# Reading an antibody interface on ABR

A loop lysine, held between two aromatic and two acidic antibody side chains, marks this site on bovine active breakpoint cluster region-related protein (ABR). The binder is an antibody Fv. None of these designs was made or assayed, so all structures and binding effects are predictions.

Target: VKISVVTKRERSKVPYIVRQCVEEVEKRGIEEVGIYRISGVATDIQALKAVFDANNKDILLMLSDMDINAIAGTLKLYFRELPEPLLTDRLYPAFMEGIALSDPAAKENCMMHLLRSLPDPNLITFLFLLEHLKRVAEKEPVNKMSLHNLATVFGPTLLRPSEVESKAHLTSAADIWSHDVMAQVQVLLYYLQHPPISF

Starting Fv: VH: EVQLVQSGGGLVKPGGSLRLSCAASGFTFSDYYMNWVRQAPGKGLEWVSWISYSGDYTYYADSVKGRFTISRDNAKNSLYLQMNSLRAEDTAVYYCARELSLSGYYDAFDIWGQGTMVTVSS VL: DIQMTQSPSSVSASIGDRVTITCRASQSISSYLNWYQQKPGKAPKLLIYAASSLQSGVPSRFSGSGSGTYFTLTISSLQAEDFAVYFCQQYYSTPYTFGGGTKVDIK

Predicted complex (target, then binder):
Amino acid sequence: VKISVVTKRERSKVPYIVRQCVEEVEKRGIEEVGIYRISGVATDIQALKAVFDANNKDILLMLSDMDINAIAGTLKLYFRELPEPLLTDRLYPAFMEGIALSDPAAKENCMMHLLRSLPDPNLITFLFLLEHLKRVAEKEPVNKMSLHNLATVFGPTLLRPSEVESKAHLTSAADIWSHDVMAQVQVLLYYLQHPPISF
Amino acid sequence: EVQLVQSGGGLVKPGGSLRLSCAASGFTFSDYYMNWVRQAPGKGLEWVSWISYSGDYTYYADSVKGRFTISRDNAKNSLYLQMNSLRAEDTAVYYCARELSLSGYYDAFDIWGQGTMVTVSS
Amino acid sequence: DIQMTQSPSSVSASIGDRVTITCRASQSISSYLNWYQQKPGKAPKLLIYAASSLQSGVPSRFSGSGSGTYFTLTISSLQAEDFAVYFCQQYYSTPYTFGGGTKVDIK
């Protein structure tokens, strides 16, 4: 289900699953070594996702008892399973072109314009997530998660080519992985290092 | 100076229409979500409507849904509330309000207009 | 809809007193709660956002705490300019809702 449908149905700016998972990581995962990098137990992740999908009244109890790495994994799974990536597949070529610009002023103008080209729910949710990841990185001395580590985890999760674009680049799986993944990481790293100030 | 300046209120009969305006200055209007909040004489605050920075997404209180329309014109730095089918219970001071943060993490109404009185009576 | 219940509805206090106002939500709203001050004939003024964050320009005698369903606003040493009505407001989901208000009067 698209984010725009979810936020309208929930009468909120950011999907409930995103808000709840982020809040729990803020409460008890900020100092967890390897948060977001370490995998949670797959069956716990699927179970929590199913409870969120069903809007089960037991969500809050389940969150309080669940391993924090499974909660972080549920957040990652949510973004990976979106029918359209958070930064949209339509804008994927533009993000790839923008991050490749060499002039810093031109790059900043382009990258900020691209954020404004997102649908409002996508932009709001991205900024919400970005703020959270910055706070995680601020605790790097304890949790060992740098901005680069977080960008490596979330870049490919949030920015993916369309099915058509994927086929156009298909020469081998290895080529797609190494080329696109590195660029996807750089896009998210750029925003973590140059957060939008005047939105 | 950051300001929201309101206009368009007044006295109207039940069933009538009014359009409220809110002019922004001193900040980049198109970067902010905007809200309308009302306060009946001697009463508390009631949220009325919300609009996204682009104008593409809106939410309404149930009491006004279908009768009121929030809109914005970012080229003119202006926010509007079109009020139709007005009822006596819509009598209130109406405030426009800017949200503190776009992220949805720290949302609060940090800048308010001066208020515009709307009176609905026969 | 999320109902916000404020207590007390009014309080009489002297300058220098510690005043505590409470706000209870009908369901968990995390920390998505704001506090406003309103003086007669004026628009509300933001004091506290995100339950505990002090707005720029607001004196440090104001503080907020709480999460989930129970929140407090505390004025550590009441001043003459603090006599006003105080409102909590949730922004967890629409409709955004306000508490009924707490009037702080001079004793």

Binder residues carry H: (heavy) or L: (light), and target residues have no prefix. Numbering is sequential along each chain. Each variant is compared with the parent sequence, the best design so far.

## Across both chains

What follows from S to E at position H:30, G to I at H:104 and Y to Q at L:92? H:S30 grazes R116, H:G104 grazes I124 and F128, and L:Y92 rests against Y16 and R19, with a backbone hydrogen bond to R19.

The variant is a far poorer predicted binder, with no reliable placement on the target. Crowding at H:104 or loss of the tyrosine's contacts could be responsible.

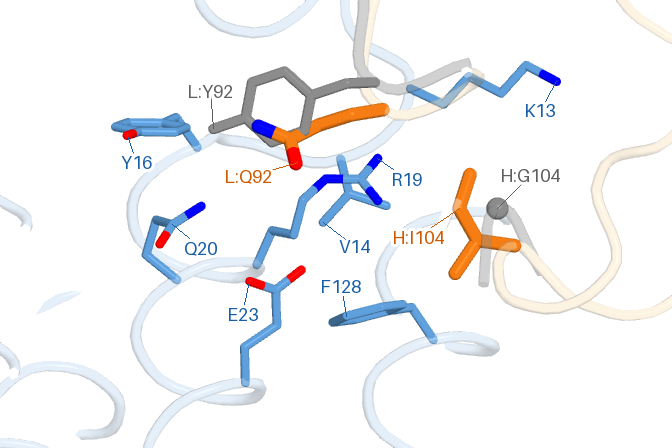
Y to Q at L:92 and G to I at H:104, with old side chains gray, new ones orange, and target residues including Y16, R19 and F128 blue. The close-ups each come from a single predicted structure, whose polar contacts are dashed; the text goes by what most predictions agree on, which may be fewer bonds.

How about W to Y at position H:50, which lies against K13, and S to L at H:101, which has no lasting contact?

The calculation strongly favors this pair, and it becomes the parent sequence. H:Y50 still meets K13, H:L101 brushes I197, and H:Y53 gains contact with I124 and a backbone hydrogen bond to D120. The smaller ring may let CDR-H2 settle closer, though neither replacement is tested alone.

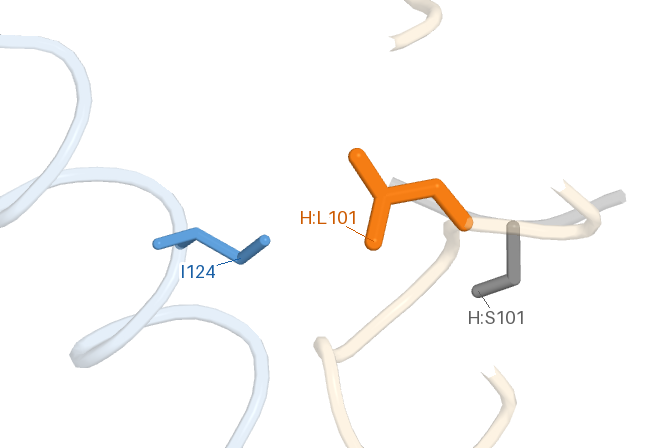
S to L at H:101, shown with I124.

## CDR-H3 and its surroundings

H:Y59 contacts K8, while H:L101 skims I197 and H:G104 skims I124 and F128. What happens with Y to D at position H:59, L to V at H:101 and G to N at H:104?

This variant is disfavored. H:D59 forms a salt bridge with R11, H:V101 meets F199 and H:N104 hydrogen-bonds to R135, but H:Y50 leaves K13 and L:D1 loses its bridge to R11. The losses may outweigh the gains.

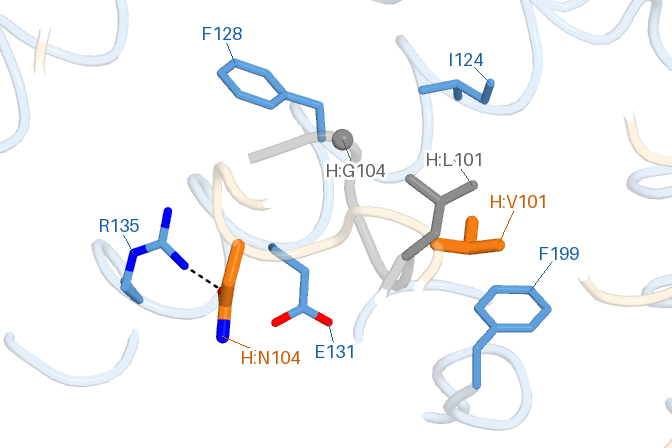
L to V at H:101 and G to N at H:104, with F128, R135 and F199.

What if the same H:59 and H:101 replacements accompany Y to R at position H:106, which only brushes R135?

Predicted binding is about unchanged, so the parent stays. H:R106 pairs with E131, H:D59 pairs with R11 and H:V101 meets I124. The Fv shifts, however, and lost contacts with K13, D120 and L123 may cancel any benefit.

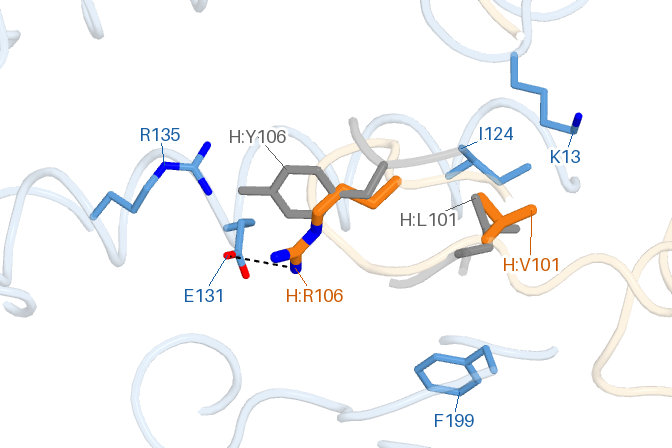
L to V at H:101 and Y to R at H:106, with I124, E131 and R135.

## Around R116, D120, K13 and the target's tail

H:D31 forms a salt bridge with R116, and H:L102 lies against I197 and F199. How do D to Y at position H:31 and L to Q at H:102 fare?

They give a better predicted binder and are carried forward. H:Y31 rests on R116 and H:Q102 keeps I197. New hydrogen bonds, from H:S103 to E131 and from the L:Y91 backbone to R19, may repay the lost charge pair.

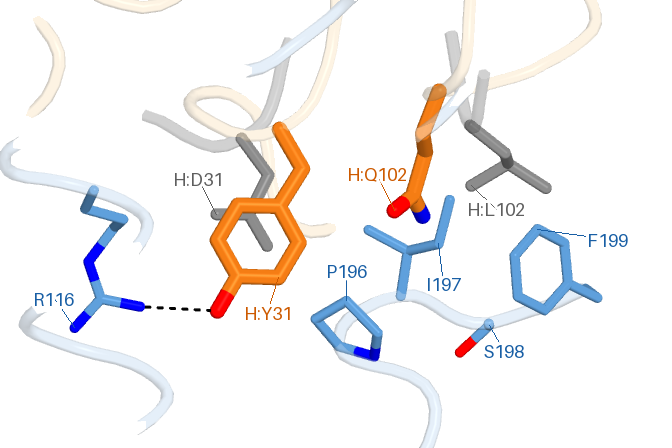
D to Y at H:31 and L to Q at H:102, with R116, I197 and F199.

What of Y to S at position H:31, S to R at H:54 and D to E at H:107? The old residues respectively touch R116, hydrogen-bond to D120 and pair with K13.

The calculation strongly disfavors the set. H:S31 bonds to the F199 backbone, H:R54 bridges to D120 and H:E107 keeps K13. Yet the Fv shifts and CDR-H3 loses contacts with L127, E131 and I197, perhaps to accommodate the longer side chains.

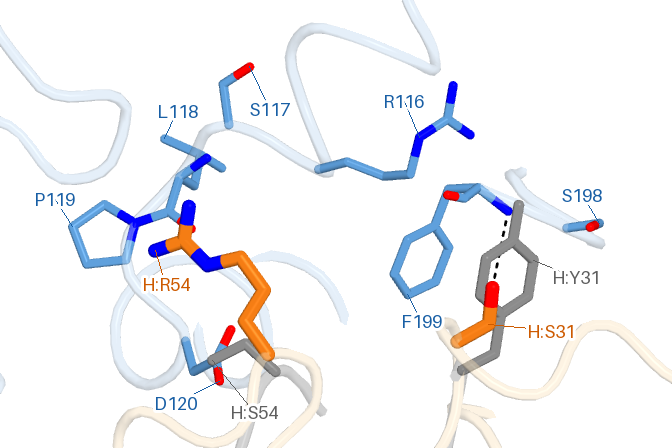
S to R at H:54 and Y to S at H:31, with R116, D120 and F199.

H:D56 grazes D120, and H:Q102 sits against I197. What comes of D to S at position H:56 with Q to P at H:102?

A poorer predicted binder results. Both positions keep their contacts, while L:Y32 loses a hydrogen bond to E23. The contacts offer no clear explanation.

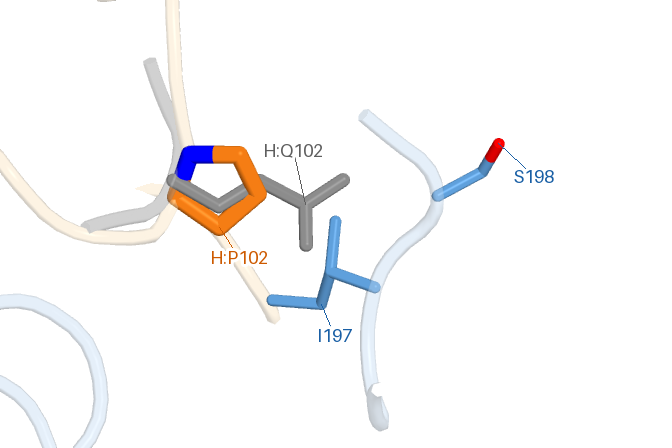
Q to P at H:102, with I197 and S198.

And if that proline comes with Y to S at position H:31, beside R116, and D to E at H:107, a partner of K13?

The calculation has no real preference, and the parent stays. H:S31 and H:P102 both reach F199, and H:E107 retains its salt bridge. Gains at the tail may balance lost hydrogen bonds to E131 and E23.

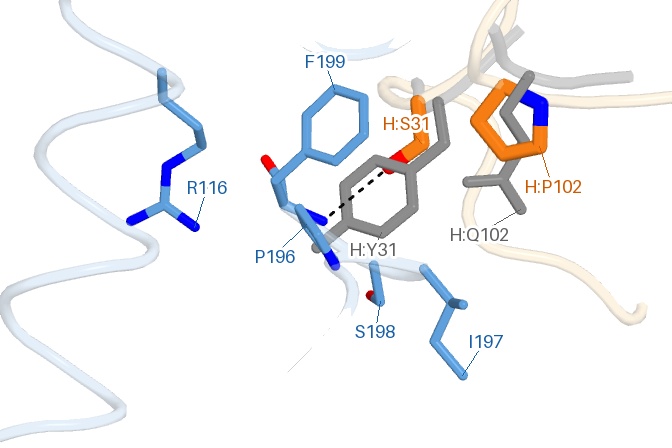
Q to P at H:102 and Y to S at H:31, with R116, I197 and F199.

What does D to E at position H:107 do alone, given the aspartate's salt bridge with K13?

It makes a far poorer predicted binder. The bridge survives, but H:Q102 loses I197 and H:S103 loses L127. The extra methylene may displace CDR-H3, although the previous variant shows that the cost depends on other positions.

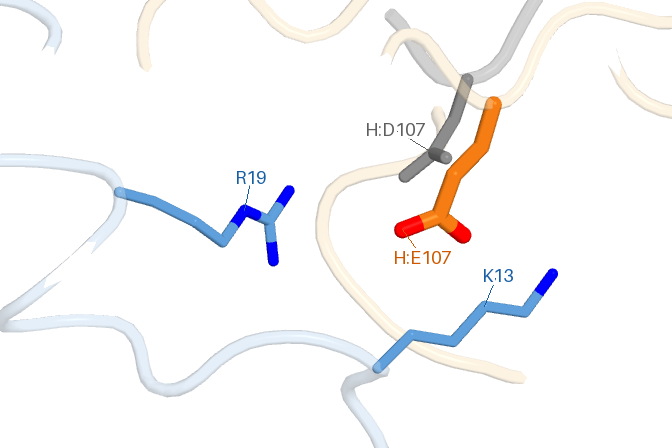
D to E at H:107, with K13 and R19.

How does S to R at position H:54, a hydrogen-bond partner of D120, combine with Q to P at H:102, which touches I197?

The pair is strongly disfavored. H:R54 bridges to D120 and bonds to the S117 and L118 backbones, while H:P102 moves onto I124 and L127. Both variants with this arginine shift the Fv and cost H:S103 its contacts, suggesting that it is too bulky here.

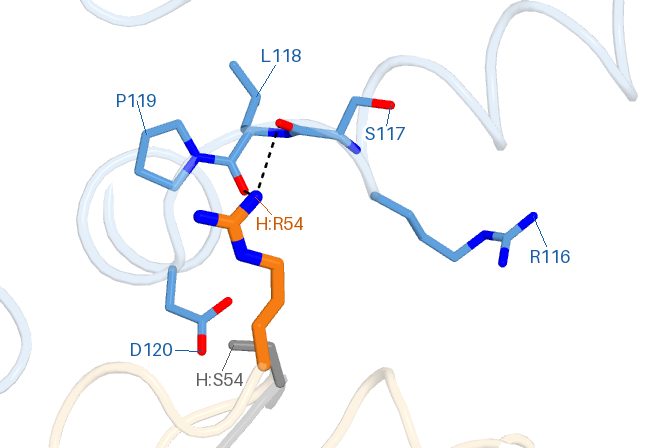
S to R at H:54, with S117, L118 and D120.

H:Y31 rests on R116, H:D56 skims D120 and H:L101 now skims E131. What follows from Y to S at position H:31, D to S at H:56 and L to T at H:101?

The calculation favors this variant, which becomes the parent sequence. H:S31 touches F199 and hydrogen-bonds to its backbone, H:S56 still skims D120, and H:T101 makes no stable contact. The new bond may help, as may removing a negative charge near D120, but the effects cannot be separated.

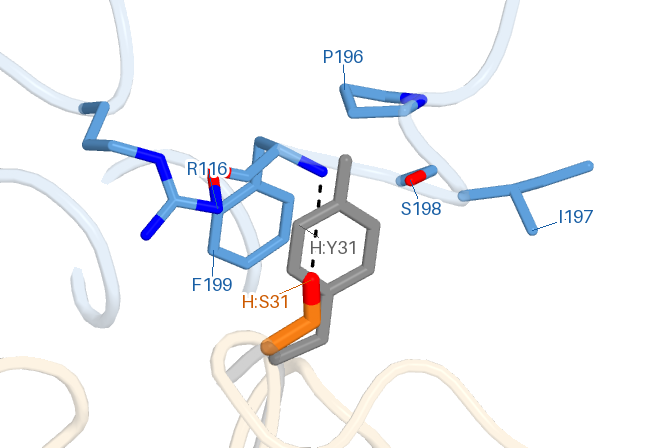
Y to S at H:31, with R116 and F199.

## The aromatic contacts of CDR-H2 and CDR-H3

H:S52 hydrogen-bonds to D120, and H:Y53 lies across D120, L123, I124 and F199. What about S to Y at position H:52 with Y to F at H:53?

This is a much poorer predicted binder. H:Y52 touches K13, D120, P121 and I124, and H:F53 meets L123, I124 and L127. The added nonpolar contact probably cannot replace the serine's hydrogen bond to the carboxylate.

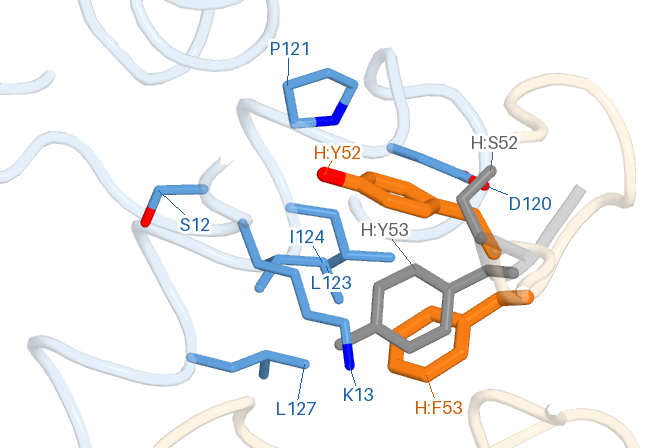
S to Y at H:52 and Y to F at H:53, with K13, D120, L123 and I124.

H:Y59 touches K8 and R11, H:Q102 bonds to the I197 backbone, and H:D107 pairs with K13. How do Y to D at position H:59, Q to P at H:102 and D to E at H:107 fare?

Predicted binding stays roughly level, and the parent is kept. H:D59 bridges to R11, while H:P102 and H:E107 make only glancing contacts. A new hydrogen bond from L:Y96 to K13 may help compensate.

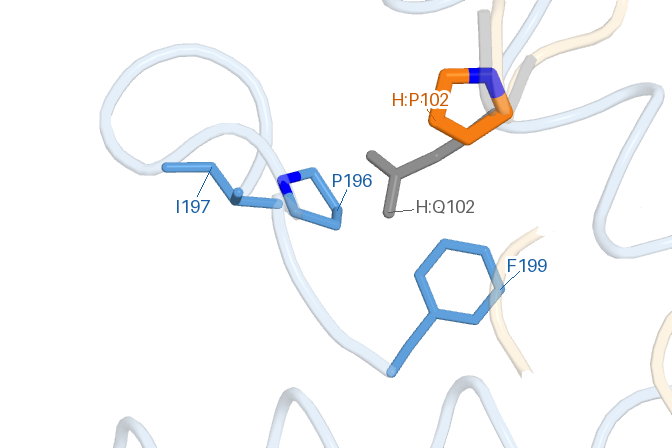
Q to P at H:102, with P196, I197 and F199.

H:Y105 spans V22, F128, E131, H132 and R135 and hydrogen-bonds to E26. What does Y to Q at position H:105 do?

The calculation rates it about equal, and it is not carried forward. H:Q105 keeps F128, bonds to R135 and reaches R19 through its backbone, so polar contacts seem to substitute for the ring.

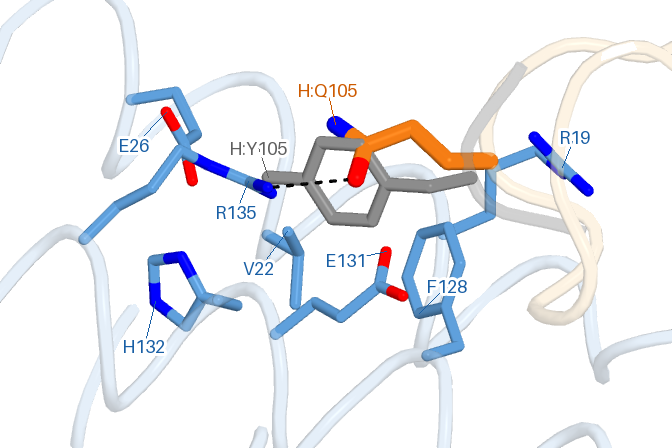
Y to Q at H:105, with R19, E26, F128 and R135.

## The whole interface

The best design is a far better predicted binder than the start. It carries D to S at H:31, W to Y at H:50, D to S at H:56, S to T at H:101 and L to Q at H:102.

Best Fv: VH: EVQLVQSGGGLVKPGGSLRLSCAASGFTFSSYYMNWVRQAPGKGLEWVSYISYSGSYTYYADSVKGRFTISRDNAKNSLYLQMNSLRAEDTAVYYCARELTQSGYYDAFDIWGQGTMVTVSS VL: DIQMTQSPSSVSASIGDRVTITCRASQSISSYLNWYQQKPGKAPKLLIYAASSLQSGVPSRFSGSGSGTYFTLTISSLQAEDFAVYFCQQYYSTPYTFGGGTKVDIK

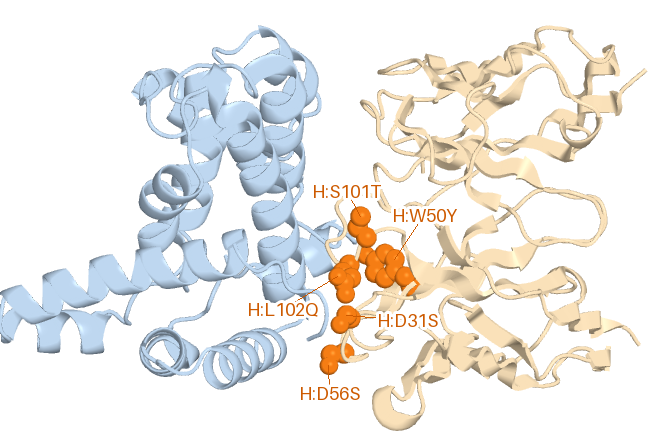
The final complex, with the target pale blue, the binder pale orange and side chains that differ from the start as orange spheres.

The predictions favor enclosing K13 with aromatic H:Y33 and H:Y50 and acidic H:E99 and H:D107. They favor small hydroxyl side chains at H:52 and H:54 for D120, with H:Y53 covering L123 and I124. In the favored combination, polar H:S31 and H:Q102 bond to the backbone of the target's tail, while L:Y32 and L:Y92 engage the helix around R19. H:105 accepts tyrosine or glutamine.

The calculation disfavors variants with bulky residues at H:52 or H:54, or without glycine at H:104, though these all carry other replacements too. Glutamate at H:107 is strongly disfavored alone, and neither it nor proline at H:102 appears in any improved variant. An added salt bridge is no guarantee of better predicted binding when existing contacts are lost.